Side-chain substitutions in an antibody against an MmcQ/YjbR family protein

Our starting design was an antibody Fv, a paired heavy and light variable domain, set against an MmcQ/YjbR family DNA-binding protein from the Rhizobium/Agrobacterium group. Every structure and every change in binding described here was predicted by computation, and none was checked by measurement.

Target: MRTEDLEKWAMSLPGAVESAHFGKRDFRVGKRIFMSLPEAGRAVVKFTPDQQKLFLETEPGVCAAVPGGWGAKGWTSVYFADAEEDIIGHVMETAWRNVAPKGLLKPAHQAE

Starting design: VH: QVQLQQSGAELVKPGASVKLSCKASGYTFTSYDINWVRQRPEQGLEWIGWIRPSNGNTQYNEKFKGKATLTTDTSSSTAYMQLSRLTSEDSAVYFCARSRPYGPLQYWGQGTLVTVSA VL: DIVMTQSPATLSVTPGDRVSLSCRASQSILLKLHWYQQKSHESPRLLIKYGFLRASGIPSRFSGSGSGSDFTLSINSVEPEDVGVYYCQNTYTLPLTFGAGTKLELK

Folding the sequences together gives this model.
């Protein structure tokens, strides 16, 4: 997945805005970061620890915990360059749902 | 290369059942869902349901519950759809198509024509 | 069920025309919208996935835009081989639903 397509997908999520912290681009909803772009080919998203565990088990070539205490809190590296768009979209939407204001959340889709 | 090869045309009488097949090749069969789509003459596309070969789980469009039954045989990389108690309204082309969960129908079979005639 | 409304039902064009096909969902489906082309006597072909991503092998004259509930398929310069029916599809919730289609035909 190209960086440009990742950015376009992030900005399509309800309430999403682009911002930055410490010179690194990030994407926010309700002033909370759901994804950042610290370097080429790698995004960082916020999962719950249980979500992170599941993604590390199911997508080990794509997802990895951020080192240290931030990783323990659920911050997860996502290597999107060679990953399928379906996986990256699901990862991004999950992270967005974790921090989106309640008023933006719709009933979950029912596809398994 | 990914390929979905469907079984040949069926000519059947009202009240009969038919079992359509969709043989997959060129990918790991258990890693993707198989969807079934109906297209009646001069009509649009209708999603019938999907089956997940890794565990046999299915989801059906409510409209087709009791009409369609989806199964797989992982040893032959083949998905099946049985249509029961056929009527003339079941005359259509039936497609199988591969997707990831939450994904588009990326690869399609060639379709199977089912004709229900007295 | 999410209703997908496509307009126009039929679009008559001359080769070289720039055209836009509309698809509207009855509720927000984010980017879970996909476009298919079906030529006469053929299987549908995936054109655009997730509202804007071209599928593999799709010519650059096809592009998708929109998100939420309003989506557009654009053909920059129509070619005679583009004749067929174009369907949009929801994959946000079950049941998966298609629009009724837009028929693209030559004048």
């Amino acid at each position: 997945m190209r960086t440009e397509d990742l950015e376009k997908w992030a900005m399509s999520l309800p309430g999403a805005v682009e911002s930055a912290h410490f010179g690194k681009r990030d994407f926010r909803v309700g002033k909370r970061i759901f994804m950042s772009l610290p370097e080429a080919g790698r995004a960082v998203v916020k999962f719950t620890p249980d979500q992170q565990k599941l993604f590390l088990e199911t997508e080990p070539g794509v997802c990895a915990a951020v080192p240290g205490g931030w990783g323990a809190k659920g911050w997860t590296s996502v290597y999107f360059a060679d990953a399928e768009e379906d996986i990256i979209g699901h990862v991004m939407e999950t992270a967005w749902r974790n921090v989106a204001p309640k008023g933006l959340l719709k009933p979950a889709h029912q596809a398994e | 290369q990914v390929q979905l090869q469907q079984s040949g045309a069926e000519l059947v009488k009202p009240g009969a059942s038919v079992k359509l097949s969709c043989k997959a090749s060129g990918y790991t069969f258990t890693s993707y869902d198989i969807n079934w789509v109906r297209q009646r003459p001069e009509q649009g596309l209708e999603w019938i349901g999907w089956i997940r070969p890794s565990n046999g789980n299915t989801q059906y469009n409510e409209k087709f519950k009791g009409k369609a039954t989806l199964t797989t045989d992982t040893s032959s990389s083949t998905a099946y759809m049985q249509l029961s108690r056929l009527t003339s309204e079941d005359s259509a082309v039936y497609f199988c198509a591969r997707s990831r969960p939450y994904g588009p129908l990326q690869y399609w079979g060639q379709g199977t024509l089912v004709t229900v005639s007295a | 069920d999410i209703v997908m409304t496509q307009s126009p039902a039929t679009l008559s064009v001359t080769p070289g025309d720039r055209v836009s096909l509309s698809c509207r969902a009855s509720q927000s489906i984010l980017l879970k919208l996909h476009w298919y082309q079906q030529k006469s006597h053929e299987s549908p072909r995936l054109l655009i996935k997730y509202g804007f991503l071209r599928a593999s092998g799709i010519p650059s004259r096809f592009s998708g835009s929109g998100s939420g509930s309003d989506f557009t398929l654009s053909i920059n310069s129509v070619e005679p081989e583009d004749v067929g029916v174009y369907y949009c599809q929801n994959t946000y919730t079950l049941p998966l639903t298609f629009g009724a289609g837009t028929k693209l035909e030559l004048k």

Numbering runs sequentially along each chain rather than following an antibody scheme, and residues without a heavy or light label belong to the target.

The light chain supplied most of the contacts. In its CDR-L2 loop, light Tyr50, Phe52 and Leu53 lay across a helical surface made of the target's Asp5, Lys8, Trp9, Glu85 and Asp86. In CDR-L1, light Leu31 met Trp9 and Ser12, while light Leu30 met Pro14 and Glu93. Salt bridges joined light Lys32 to Glu93, light Lys49 to Glu85 and heavy Arg100 to Glu84, and light Tyr92 hydrogen-bonded to Arg97. Heavy Tyr102 and light Thr93 and Leu94 reached the target's C-terminal tail.

Step 1. Heavy P104A, in CDR-H3, was predicted to strengthen binding greatly, and the variant became the current lead. Proline and alanine both merely grazed Asp86, so direct contact explained little. Elsewhere, heavy Tyr32 gained a hydrogen bond to Glu84. Proline restricts the backbone, and removing its ring may have let the heavy loops settle more comfortably against the target.

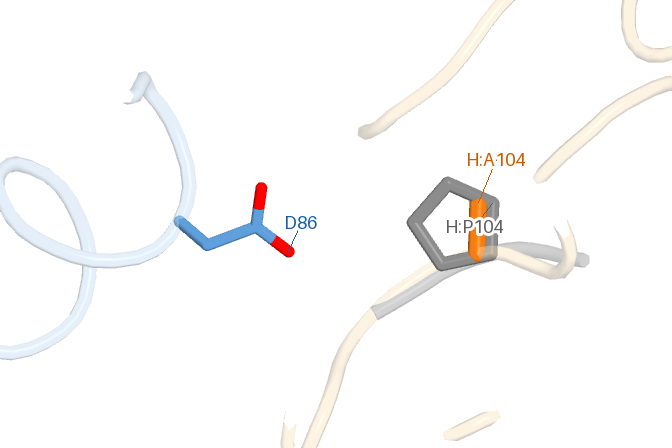
Heavy P104A beside Asp86, with the old side chain in gray, the new one in orange and target residues in blue. In every panel, a dashed line is a polar contact in that particular model; only those that persist from model to model count as bonds in the text.

Step 2. Heavy Y102V, also in CDR-H3, was expected to give a much weaker binder and was dropped. In the current lead, the tyrosine rested against His90, His109 and Glu112 and hydrogen-bonded to Glu112. With valine, the complex could no longer be modelled with confidence. A short, branched side chain probably could not span these residues, and it had no hydroxyl to offer.

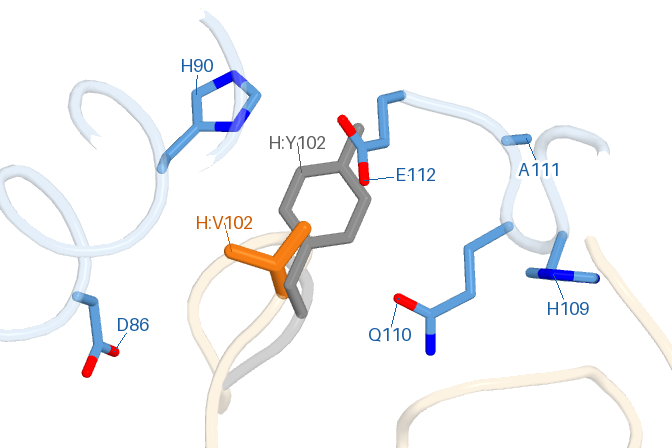
Heavy Y102V with nearby target residues including His90, His109 and Glu112.

Step 3. Light Y50R, in CDR-L2, was predicted to be very harmful, so the current lead stood. The tyrosine had lain against Trp9 and Asp86, with a hydrogen bond to the latter, whereas the arginine variant had no reliable binding orientation. A positive charge might seem suited to such acidic surroundings, but it apparently could not replace a rigid ring beside the tryptophan.

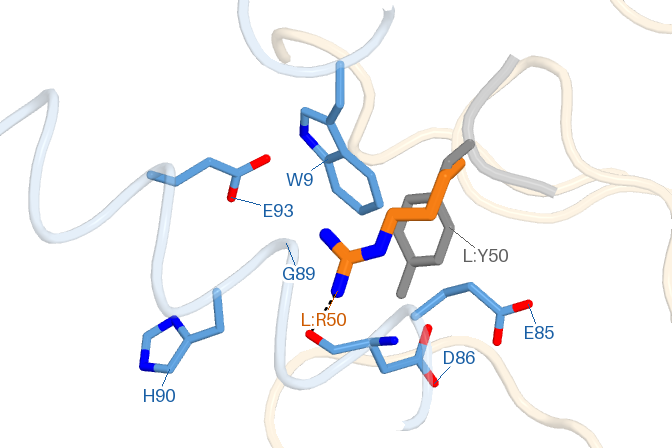
Light Y50R with target residues including Trp9, Glu85 and Asp86.

Step 4. Light L53E, in the same loop, was predicted to weaken binding sharply and was discarded. Leucine had covered Asp5, Trp9 and Glu85, and with glutamate the antibody's placement became uncertain. The likely trouble was that a negative charge now sat between acidic side chains, while Trp9 lost a nonpolar neighbour.

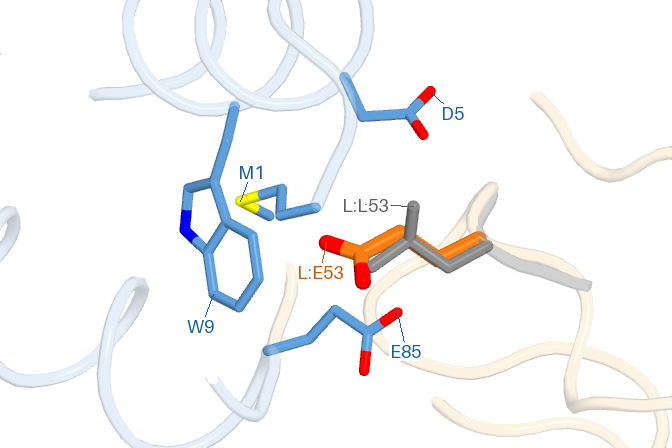
Light L53E, laid onto the earlier design's pose, with Asp5, Trp9 and Glu85.

Step 5. Light L53I in CDR-L2 came with light Y92T in CDR-L3. The pair was predicted to be harmful and was not kept. Isoleucine retained Trp9 and Glu85 but lost Asp5. Light Tyr92 had leaned on Lys106 in the current lead, whereas threonine only brushed Ala108. Light Tyr50 picked up Glu85, but light Phe52 came off Trp9. Reduced coverage at either substituted site could have been responsible.

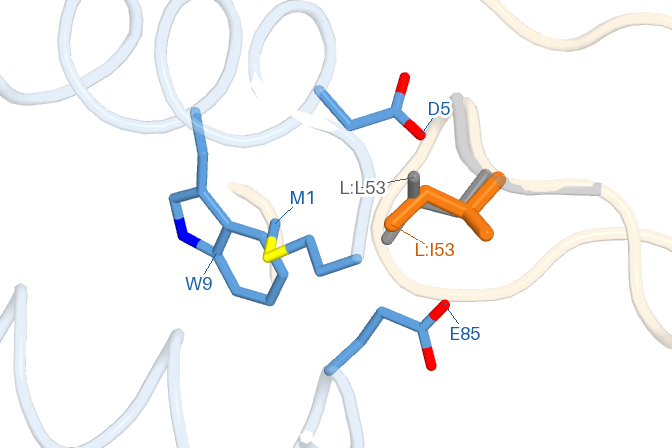
Light L53I with target residues including Asp5, Trp9 and Glu85.

Step 6. With light K49N in the framework and light Y50V next door, the antibody was expected to be a far weaker binder, and the current lead was retained. No dependable complex emerged. Asparagine lacked the charge for the lysine's salt bridge to Glu85, and valine lacked both the ring that met Trp9 and the hydroxyl that met Asp86. Their separate costs could not be told apart.

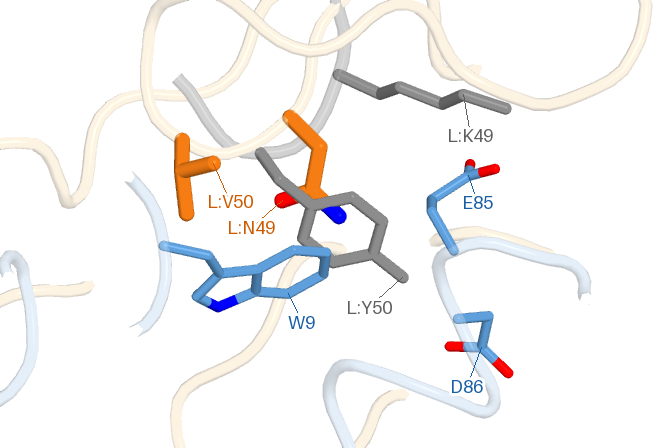
Light K49N and Y50V with Trp9, Glu85 and Asp86.

Step 7. Light L94I, in CDR-L3, was predicted to be harmless but brought no clear gain, so leucine stayed. Leucine had rested on Gln110, and isoleucine made only glancing contact with it. That suggested this contact with the tail contributed little.

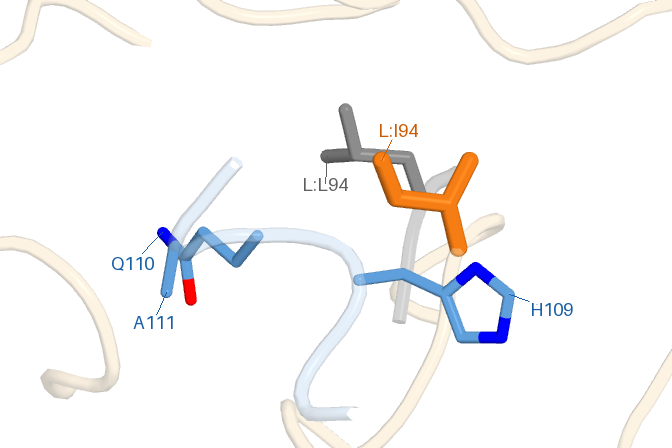
Light L94I with His109, Gln110 and Ala111.

Step 8. Heavy Y102T together with light T91A, in CDR-L3, was predicted to weaken binding severely, and neither was carried forward. The variant could not be placed confidently on the target. Light Thr91 had scarcely reached His109, while heavy Tyr102 had engaged His90, His109 and Glu112. Given step 2, losing the tyrosine was the likelier cause. Threonine has a hydroxyl too, but holds it much closer to the backbone.

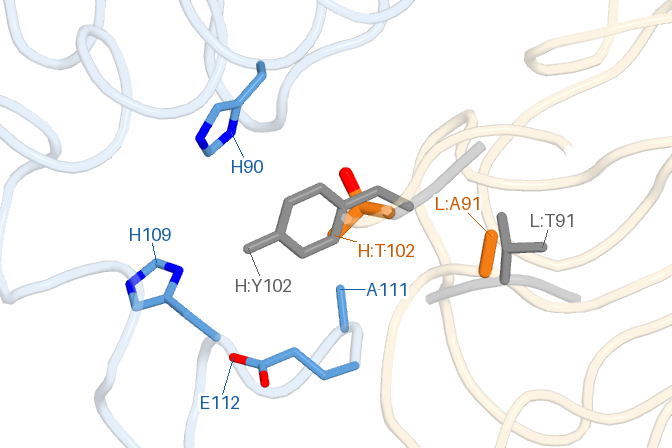
Heavy Y102T and light T91A with His90, His109, Ala111 and Glu112.

Step 9. For light L31F, in CDR-L1, the prediction was a much weaker binder, and the substitution was rejected. Leucine had fitted against Trp9 and Ser12, but phenylalanine left the binding arrangement unresolved. Both are hydrophobic, so the larger, stiffer ring probably did not fit the space along this helix.

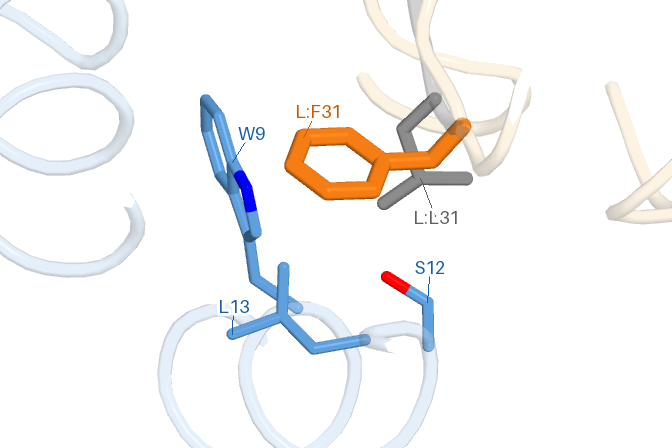
Light L31F with Trp9, Ser12 and Leu13.

Step 10. Light F52T in CDR-L2 and light L94F in CDR-L3 were jointly predicted to be very harmful, leaving the current lead unchanged. Light Phe52 had spread over Asp5, Lys8 and Trp9, and light Leu94 had touched Gln110. The variant yielded no trustworthy model of the complex. Threonine was probably too small to cover the helix, though added bulk at the tail may also have hurt.

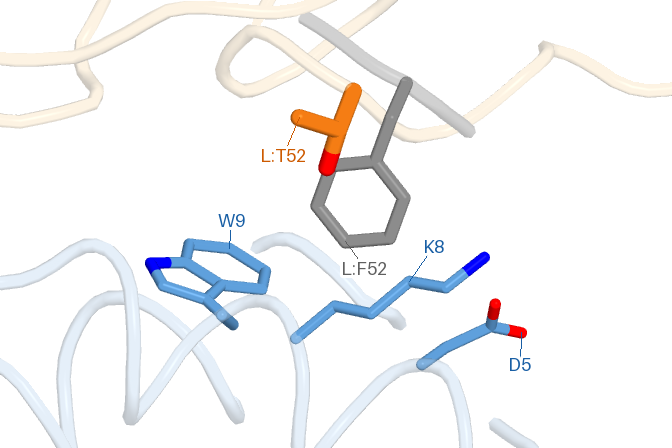
Light F52T with Asp5, Lys8 and Trp9.

Step 11. Heavy R100N, in CDR-H3, was predicted to weaken binding and was set aside. Arginine had formed a salt bridge with Glu84 and lain against Asp86. Asparagine kept the Asp86 contact and hydrogen-bonded to both residues. Those neutral hydrogen bonds seemed a poorer match for this acidic patch than a full positive charge.

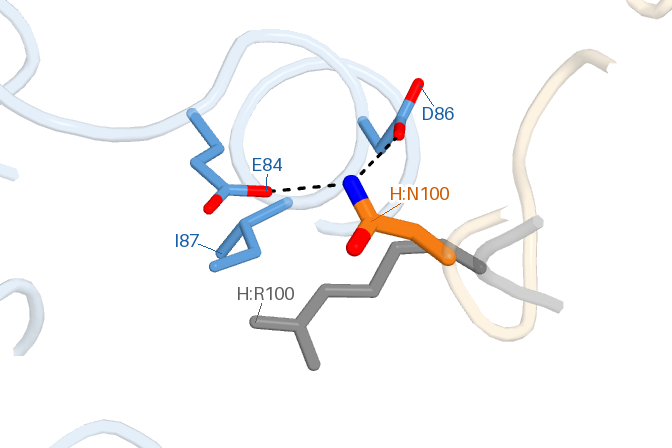
Heavy R100N with Glu84, Asp86 and Ile87.

Step 12. Heavy R52N in CDR-H2, combined with light K32H in CDR-L1, was expected to make a stronger binder, and both passed into the current lead. The arginine had only skimmed Ala111 and Glu112, and asparagine made no lasting contact. Histidine traded the lysine's salt bridge with Glu93 for a hydrogen bond and close packing, and light Leu30 regained its contact with Glu93. A snugger fit there may have outweighed the lost charge pairing, but neither substitution was tried alone.

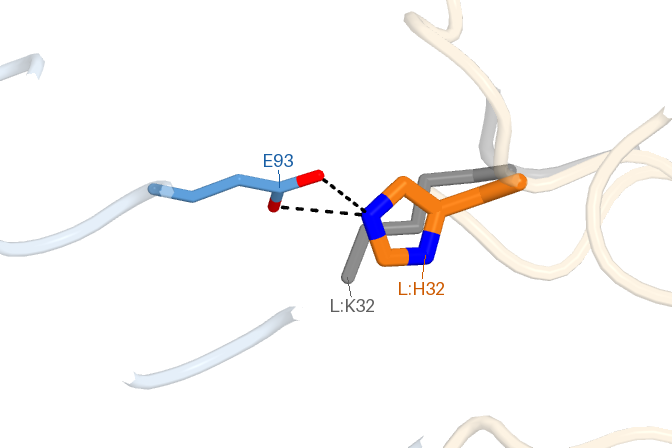
Light K32H beside Glu93.

Step 13. Light Y50L was predicted to weaken binding drastically and was not adopted. The tyrosine's contacts with Trp9 and Asp86 gave way to an uncertain complex. Leucine was hydrophobic but had neither an aromatic face nor a group to hydrogen-bond with Asp86. Taken with the arginine and valine variants, this suggested that the site favored tyrosine's combination of ring and hydroxyl.

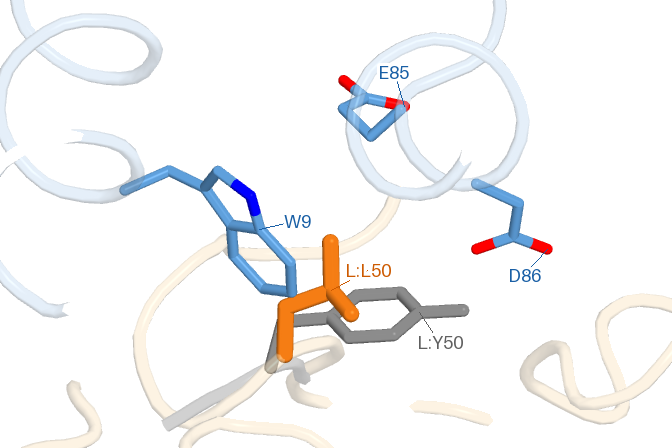
Light Y50L with Trp9, Glu85 and Asp86.

Step 14. Light L30I, in CDR-L1, was predicted to be highly harmful, so the current lead kept leucine. Leucine had bridged Pro14 and Glu93, whereas isoleucine met Leu13 and Pro14. Light Phe52 also lost Trp9, and light Tyr92 lost its hydrogen bond to Arg97. Moving the branch point nearer the backbone may have shifted how the whole light chain sat.

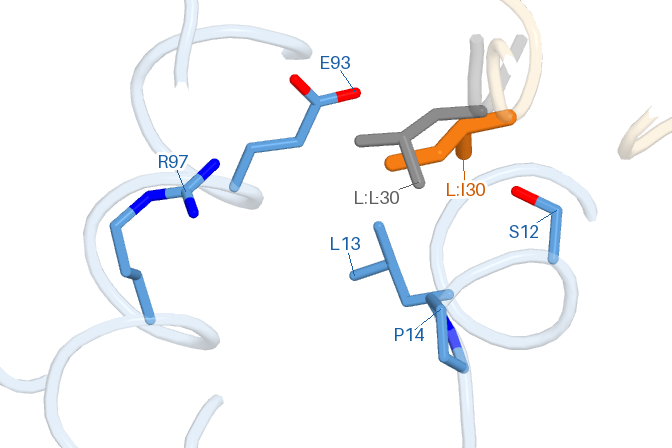
Light L30I with target residues including Leu13, Pro14, Glu93 and Arg97.

Step 15. Heavy Y32W, in CDR-H1, was expected to yield a weaker binder and was left behind. In this comparison both rings made only marginal contact with Glu84, so the contacts did not explain the result. Tryptophan did lack the hydroxyl available for the hydrogen bond seen in step 1.

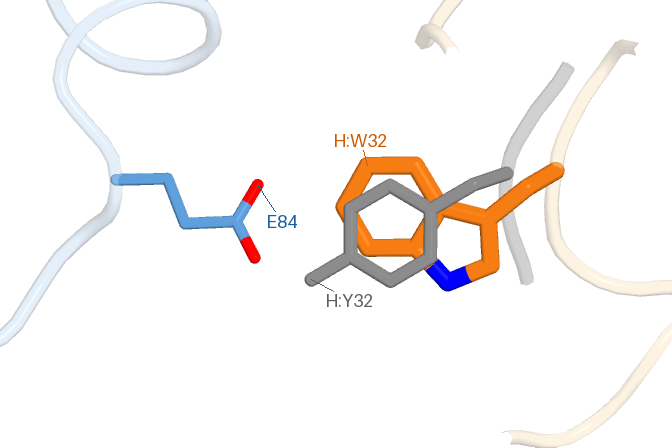
Heavy Y32W beside Glu84.

Step 16. Heavy P101G in CDR-H3 and light T91S in CDR-L3 were together predicted to weaken binding, and both were dropped. Neither position held a consistent target contact before or after, but heavy Arg100 moved from Asp86 to Ile87. Glycine may have loosened the loop that presented the arginine, although the serine could also have contributed.

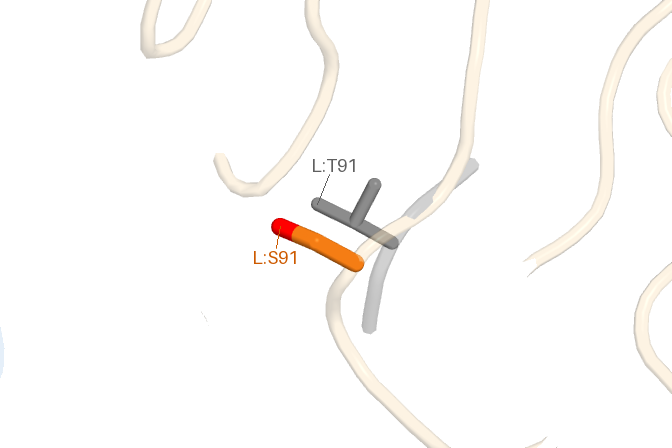
Light T91S, with no target residue close enough to be drawn.

Step 17. Light F52V was predicted to weaken binding by a wide margin, and phenylalanine was retained. Its ring had covered Asp5, Lys8 and Trp9, while the valine variant found no well-defined position on the target. This single substitution supported the reading of step 10, that a small, branched side chain could not replace a broad surface on this helix.

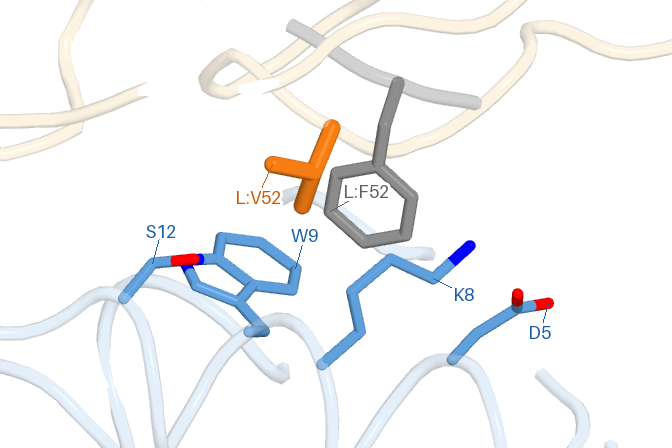
Light F52V with Asp5, Lys8, Trp9 and Ser12.

Step 18. Light S28Q, in CDR-L1, was predicted to be helpful, and this variant became the current lead. Serine had made no stable contact with the target, but glutamine lay against Lys106. Its extra length probably extended the edge of the interface while keeping a polar end suited to water.

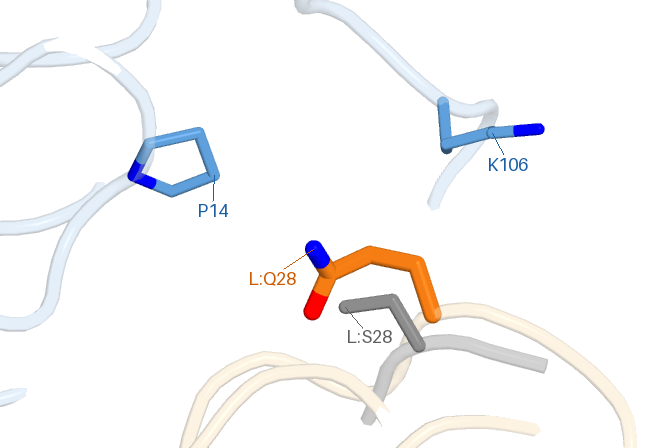
Light S28Q with Pro14 and Lys106.

That variant was the best overall, carrying heavy R52N and P104A with light S28Q and K32H. It was expected to be a far stronger binder than the starting design, and its interface was modelled with confidence.

Final design: VH: QVQLQQSGAELVKPGASVKLSCKASGYTFTSYDINWVRQRPEQGLEWIGWINPSNGNTQYNEKFKGKATLTTDTSSSTAYMQLSRLTSEDSAVYFCARSRPYGALQYWGQGTLVTVSA VL: DIVMTQSPATLSVTPGDRVSLSCRASQQILLHLHWYQQKSHESPRLLIKYGFLRASGIPSRFSGSGSGSDFTLSINSVEPEDVGVYYCQNTYTLPLTFGAGTKLELK

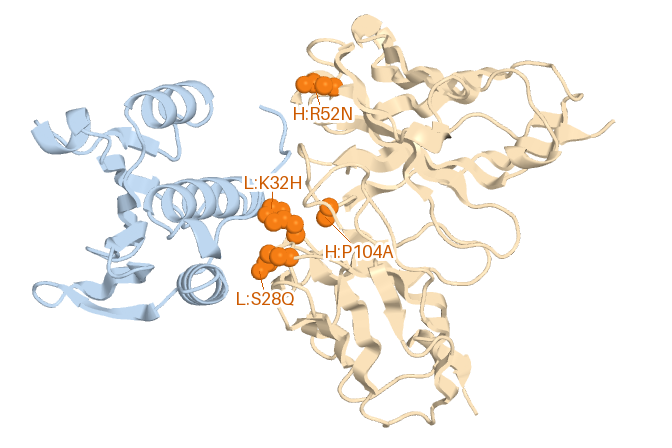
The whole final complex, with the target in pale blue, the antibody in pale orange and the side chains that differ from the start as orange spheres.

So what did this target want from a binder? The predictions favored a closely fitted hydrophobic cover around Trp9: tyrosine at light 50, also hydrogen-bonding to Asp86, phenylalanine at light 52, and leucines at light 31 and 53. Leucine at light 30 suited Pro14 and Glu93, and tyrosine at heavy 102 suited the tail, meeting His109 and Gln110 in the final model.

Around that core, the predictions favored a positive charge at heavy 100 facing Glu84, and a small alanine in place of proline at heavy 104. Tyrosine at heavy 32 and glutamine at light 28 served the edges. Histidine at light 32, lysine at light 49 and tyrosine at light 92 met Glu93, Glu85 and Arg97 respectively, though their individual worth was never isolated.

The predictions argued against shrinking the interface aromatics, enlarging light Leu31 or placing an acid near Asp5 and Glu85. Even leucine to isoleucine, harmless at light 94, was predicted to be very costly at light 30, so matching shape appeared to matter as much as matching chemistry.